The target was a cyclophilin-like domain-containing protein from Prevotella sp. KH2C16.

Target sequence: MAQTKILVTVGGKSFTAALADNSTASAFEALLPLTLDMAELNGNEKYNYMSRSLPTNTIHPNTIQEGDIMLYGSTCVVLFYKTFSTSYAYSCIGRIDNASGLASALGRGSATVSFSLLTTGVPAATAKPVSGKVYNLEGQEMEHPREGVYIVDGKKCVIR

Starting minibinder sequence: MLTEKERKRRNAILSFVYRINRQLEALENFLDENFGSDSVAEEKEYIRRMMASAEDLHEFIERQ

Structure prediction before any mutation:
């Protein structure tokens, strides 16, 4: 089954993420584009209590992986950038495809993180998911992709 | 239905509770990494009770 991809932008860098196939992730997708001022915790995660609650599908992951995007409770979006063991339950929203450079982009302290839709193919009218890195049509990697047409995972994508 | 001011206050409280929970888990992990699990079993039981209480508080506040 094809996964919906989204773009996570922070610290001048963009990362693709695959959304989970559940009602939590679908509800999160419906809020995009979304920009959150995310608070830092423990060098492990950035988090934000949103103004809306999402349906939950709680699981016990036992191990959080770098790049996991989770919902704690029904209102707290968490972007993890370290792998560690946990006994807590979360609802899965998605996972960054390639977390290389994610921690550096998030930096210390709080971070402003933007989540946007990405549609694969040409042309697309809305936000689209990408796989890891974004390239312009000349094959150059983009740190700060703006609106436009890019190459992601070997396909043309439109960022709006 | 909460006003934006009330929602922000609730979210600030929830943020404190989440941070407390994550610190309790960090302490539990520290004990496991630096001592054998059996040697700190009693300490871990106290920590787990505190984590459970904090989770209950989070659920209670979030439902408001």
């Amino acid at each position: 089954m094809a996964q919906t991809k989204i773009l996570v932008t922070v610290g001048g860098k963009s990362f693709t993420a695959a959304l989970a196939d559940n009602s939590t992730a679908s509800a999160f997708e419906a809020l995009l584009p979304l920009t959150l001022d995310m608070a830092e915790l423990n060098g492990n995660e950035k988090y934000n209590y949103m103004s809306r609650s999402l349906p939950t599908n709680t699981i016990h992951p036992n191990t959080i992986q770098e790049g996991d995007i989770m919902l704690y409770g029904s209102t707290c979006v968490v972007l993890f950038y370290k792998t560690f063991s946990t006994s807590y339950a979360y609802s899965c929203i998605g996972r960054i495809d390639n977390a290389s450079g994610l921690a550096s982009a998030l930096g210390r302290g709080s971070a402003t993180v933007s989540f946007s839709l990405l549609t694969t193919g040409v042309p697309a009218a809305t936000a689209k998911p990408v796989s890891g890195k974004v390239y312009n049509l000349e094959g150059q990697e983009m740190e700060h992709p703006r609106e436009g047409v890019y190459i992601v995972d070997g396909k043309k994508c439109v960022i709006r | 239905m909460l006003t934006e001011k009330e929602r922000k206050r609730r979210n600030a409280i929830l943020s404190f509770v989440y941070r407390i929970n994550r610190q309790l888990e960090a302490l539990e992990n520290f004990l496991d990494e630096n001592f054998g699990s059996d040697s700190v079993a009693e300490e871990k039981e106290y920590i787990r009770r505190m984590m459970a209480s904090a989770e209950d508080l989070h659920e209670f506040i979030e439902r408001q």

Nothing was measured in the laboratory; all structures and effects on binding were predicted by a model.

## Mutant 1: D32S

Predicted affinity after D32S was essentially unchanged, and the starting design remained the current lead. Neither aspartate nor serine at this helix 1 position made steady contact with the target, so the lost charge probably mattered little.

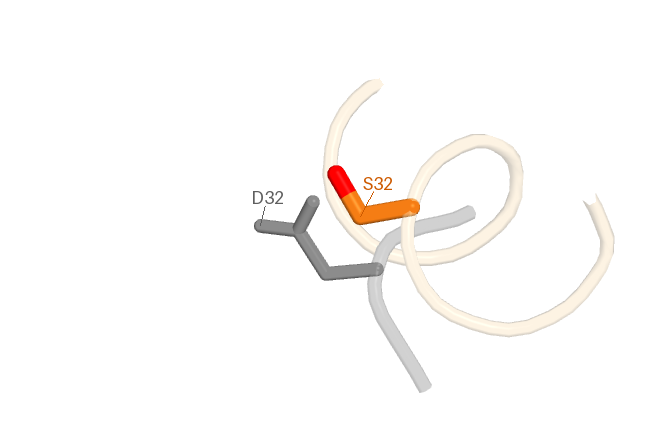
D32S, with the old side chain gray and the new one orange; target residues, otherwise blue, are too distant to be drawn. Each close-up shows one of several predicted models, with close polar atoms joined by dashes; the description keeps to bonds found in a majority of the models.

## Mutant 2: M51P

Modeling suggested that M51P cost the binder much of its affinity, and it was discarded. In helix 2, M51 had rested against target Y88, which proline only grazed, and binder N21 also lost a hydrogen bond to Y88. Proline lacks a backbone amide hydrogen and may have distorted the helix as well.

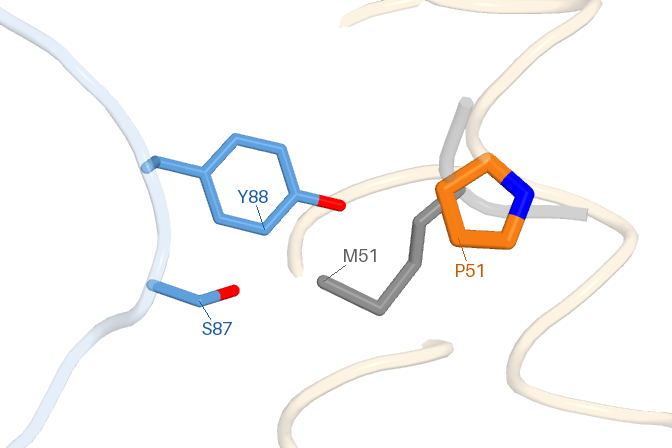
M51P beside target S87 and Y88.

## Mutant 3: R22N

The computed affinity of the R22N mutant came out far behind the current lead's, so arginine stayed. From helix 1, R22 had packed against target L41 and F84 and formed a salt bridge with target E45. Asparagine kept only the L41 contact, apparently lacking the reach and charge for the rest.

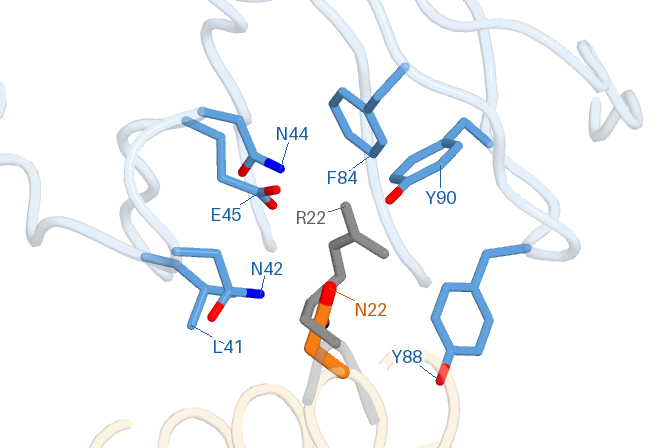
R22N among target residues including L41, E45 and F84.

## Mutant 4: R7K

Grafting R7K onto the current lead left its modeled grip about the same, and it was not adopted. R7 in helix 1 had leaned on target S51, whereas lysine scarcely reached it. That packing seemed to contribute little, at least with the positive charge preserved.

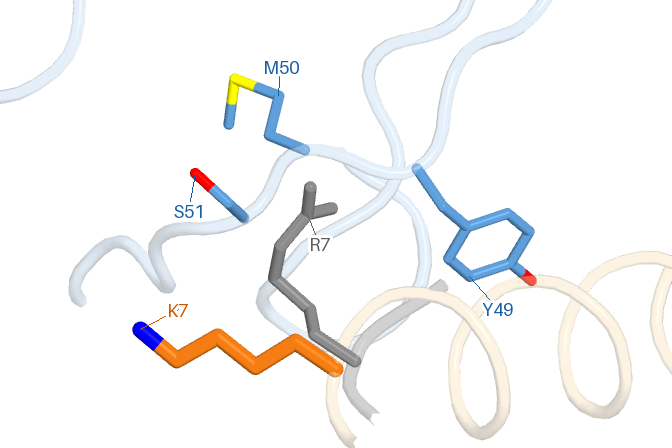
R7K near target Y49, M50 and S51.

## Mutant 5: N29V

The predicted verdict on N29V was roughly neutral for binding, and the current lead stood. In helix 1, N29 only brushed target S85, and valine had no steady partner. There appeared to be little to lose in this background.

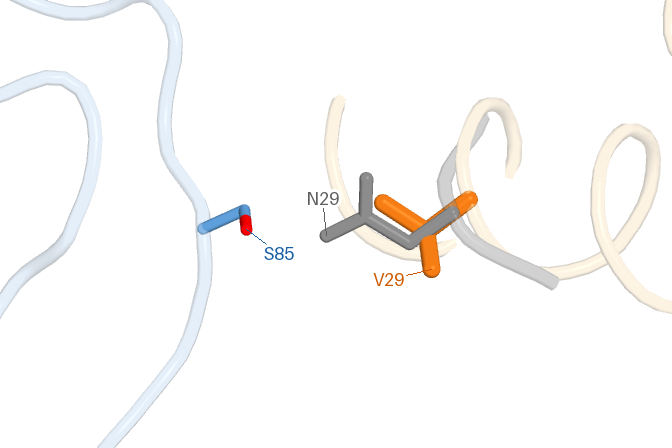
N29V beside target S85.

## Mutant 6: L14D

L14D was expected to weaken binding severely and was rejected. L14 in helix 1 had lain against target Y49 and hydrogen-bonded to it through the binder backbone. The mutant could not be placed reliably, leaving its contacts unknown. One plausible cause was the cost of stripping water from a carboxylate beside an aromatic ring.

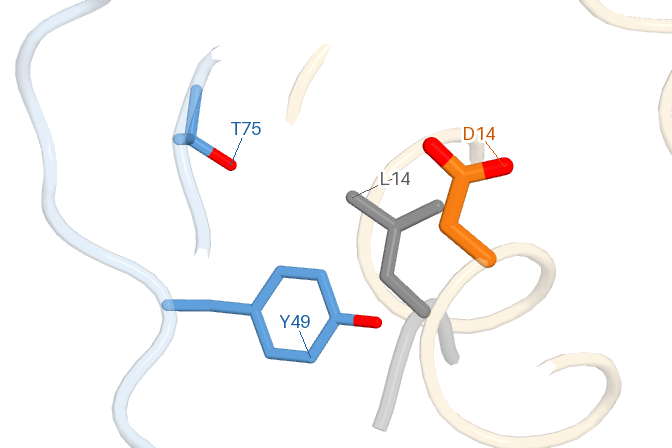
L14D with target Y49 and T75.

## Mutant 7: R19Y

Predicted affinity after R19Y was reduced, so arginine was retained. R19 in helix 1 had packed against target L41 and Y47 and hydrogen-bonded to Y47 and the target's E40 backbone. Tyrosine kept only the L41 contact. Binder S15 also lost its bond to Y47, and binder Y18 its packing against target Y49. The rigid ring seemed a poor replacement for a long, flexible hydrogen-bond donor.

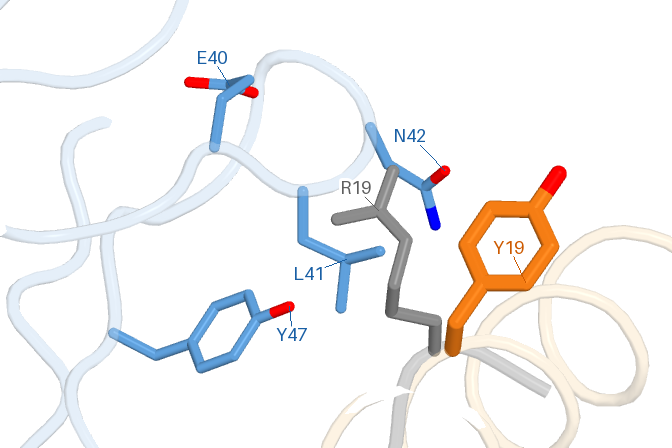
R19Y with target E40, L41, N42 and Y47.

## Mutant 8: E28F

Modeling suggested that the binder gained affinity with E28F, and this mutant became the current lead. Neither side chain at this helix 1 position touched the target steadily, and binder E62 lost its packing against target T75. The contacts did not explain the gain.

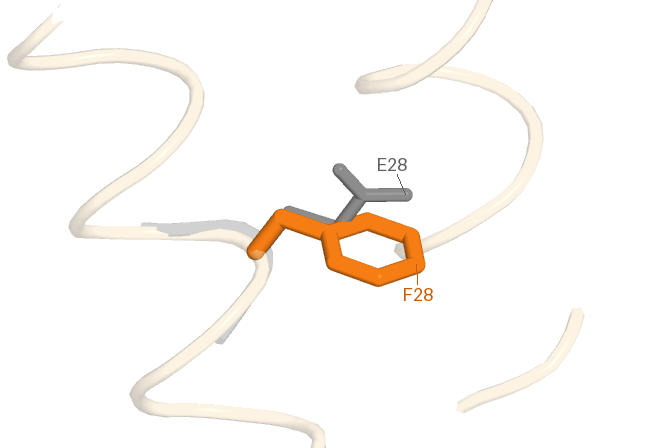
E28F, with no target residue near enough to be drawn.

## Mutant 9: E55D

Set against the current lead, E55D came out about even in computed affinity and was not kept. In that lead, E55 of helix 2 packed against target Y88 and hydrogen-bonded to the target's A89 backbone. Aspartate kept the packing but bonded to target Y72 instead. Binder E62 regained packing against target T75, while binder Y18 lost its bond to target Y90. These exchanges may have balanced out.

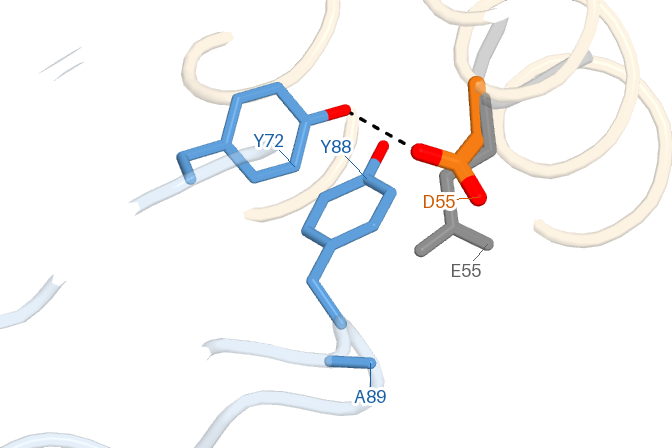
E55D near target Y72, Y88 and A89.

## Mutant 10: E25H

Introducing E25H greatly loosened the current lead's modeled grip, and it was discarded. E25 in helix 1 had packed against target T86 and Y88 and hydrogen-bonded to target T86 and S87. Histidine preserved the packing and a bond to the S87 backbone, but lost the bonds to the side-chain hydroxyls. Amid other shifts, binder R22 traded packing against target E45 for Y88. Histidine seemingly gave up polar contacts without gaining a partner of its own.

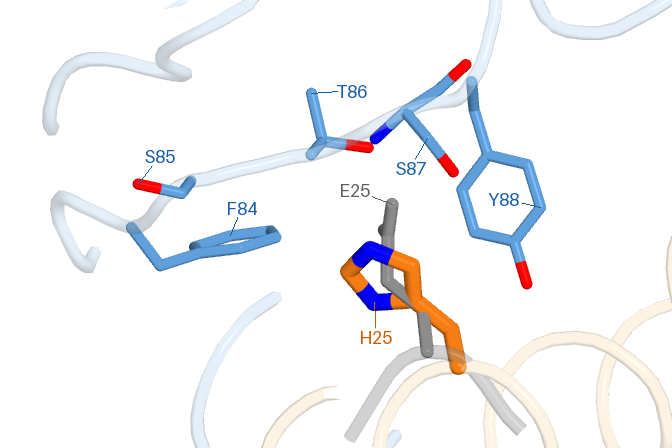
E25H against the target loop from F84 to Y88.

## Mutant 11: E62K

The model judged E62K strongly destabilizing for binding, so glutamate stayed. From helix 2, E62 had nestled against target G73 and S74, hydrogen-bonding to the backbones and side chains of target S74 and T75. Lysine merely skimmed S74, probably because its ammonium group could not replace a carboxylate as a hydrogen-bond acceptor.

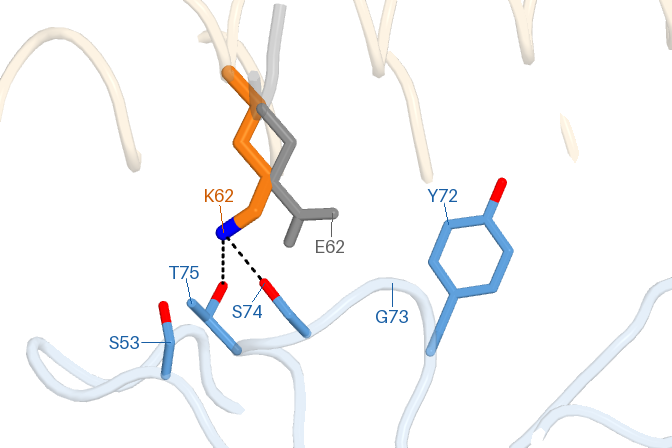
E62K near target residues including G73, S74 and T75.

## Mutant 12: E25T

E25T was expected to weaken binding sharply and was set aside. Threonine lost glutamate's hydrogen bonds and made only glancing contact with target S85, T86 and Y88, suggesting that it was too short. Although binder R22 gained contacts, binder N21, Q23 and E62 lost hydrogen bonds to target Y72, N42 and T75, respectively.

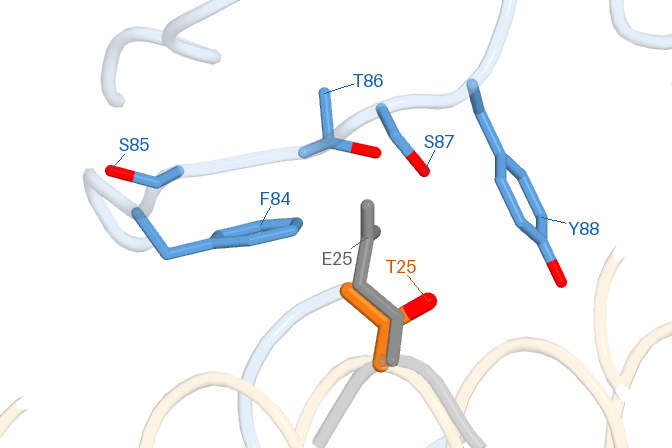
E25T with target residues F84 through Y88.

## Mutant 13: E55V

Predicted affinity after E55V was about the same, and the current lead stood. Valine gave up glutamate's contacts with target Y88 and A89 and hardly met target Y72. Binder N21 lost its bond to Y72, and binder R22 shifted its packing from target E45 to Y88. Together with E55D, this implied a tolerant position.

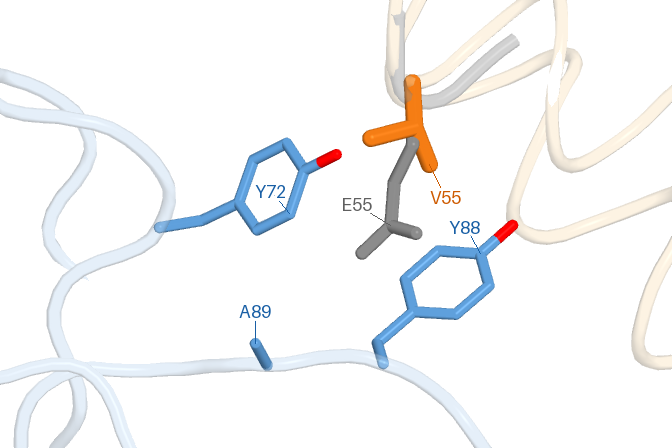
E55V beside target Y72, Y88 and A89.

## Mutant 14: E25L

Modeling suggested that E25L raised affinity, and it joined E28F in the current lead. Leucine surrendered glutamate's hydrogen bonds but kept the packing against target T86 and Y88 and added target F84. Binder Y18 lost its bond to target Y90, and binder R22 shifted its packing from target E45 to Y88, but both changes had also accompanied E25H. The likelier explanation was nonpolar contact with F84, which neither histidine nor threonine had achieved.

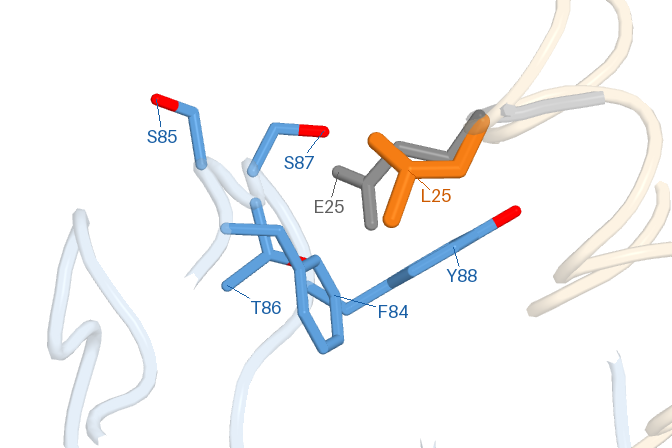
E25L beside target residues including F84, T86 and Y88.

## Mutant 15: N29S

The computed affinity of the N29S mutant fell far behind the current lead's, and asparagine was retained. In this lead, binder N29 hydrogen-bonded to the backbone of target S85, whereas the shorter serine held no steady contact. That bond had been absent when N29V was tolerated, suggesting that the position's importance depended on its surroundings.

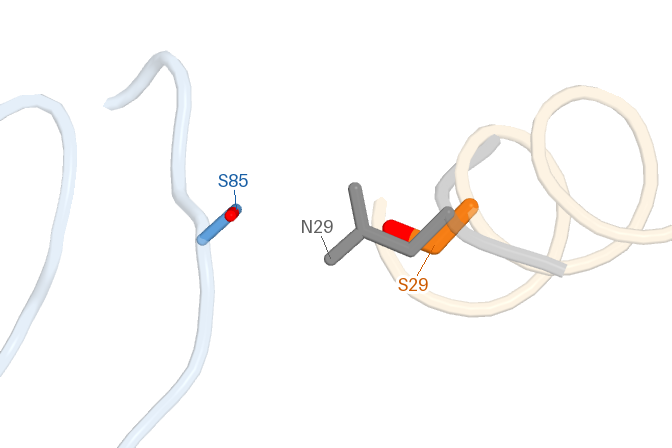
N29S next to target S85.

## Mutant 16: N21E

Grafting N21E onto the current lead improved its predicted grip, and the substitution was kept. N21 in helix 1 had hydrogen-bonded to target Y72, packed against target Y88 and bonded to Y88 through the binder backbone. Glutamate preserved all of this and added packing against Y72, as did binder R22. Its extra methylene plausibly let it lie along the ring while accepting a bond from the hydroxyl.

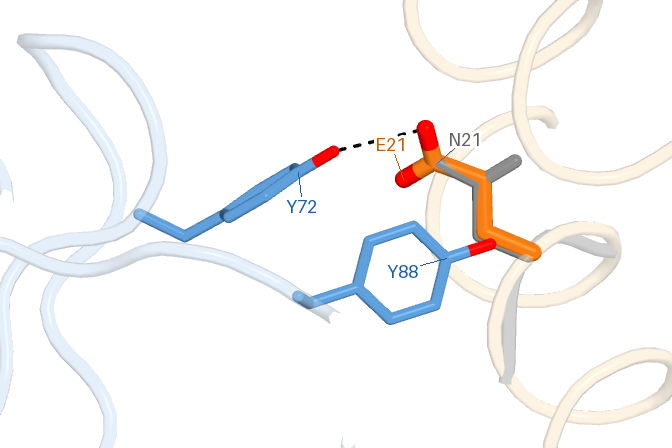
N21E with target Y72 and Y88.

## The resulting design

The best design carried N21E/E25L/E28F. It was predicted to bind far better than the starting design, with a confidently modeled interface.

Final sequence: MLTEKERKRRNAILSFVYRIERQLLALFNFLDENFGSDSVAEEKEYIRRMMASAEDLHEFIERQ

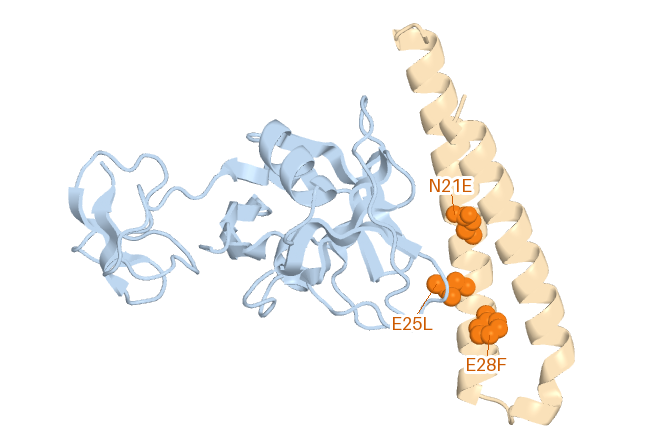
The final complex, with the target pale blue, the binder pale orange and the N21E/E25L/E28F side chains as orange spheres.

## What the predictions favored

The predictions favored a binder whose helix 1 combined packing and hydrogen bonds against the target's tyrosines. The preferred residues were nonpolar L14 against target Y49, long, hydrogen-bond-donating R19 beside target E40 and Y47, and E21 against target Y72 and Y88. Position 22 favored arginine, perhaps for its reach, since its salt bridge was absent from the final model. Position 25 favored leucine reaching target F84, accompanied by N29 bonding to the target's S85 backbone. On helix 2, E62 supplied an acceptor for target S74 and T75, and M51 covered target Y88.

Binder N11, S15, Y18, Q23 and H58 also contacted the target but were never varied. F28 was favored for no evident structural reason, and positions 7, 32 and 55 tolerated the substitutions tried. The predictions argued against aspartate at 14, tyrosine at 19, asparagine at 22, histidine or threonine at 25, serine at 29, proline at 51 and charge reversal at 62.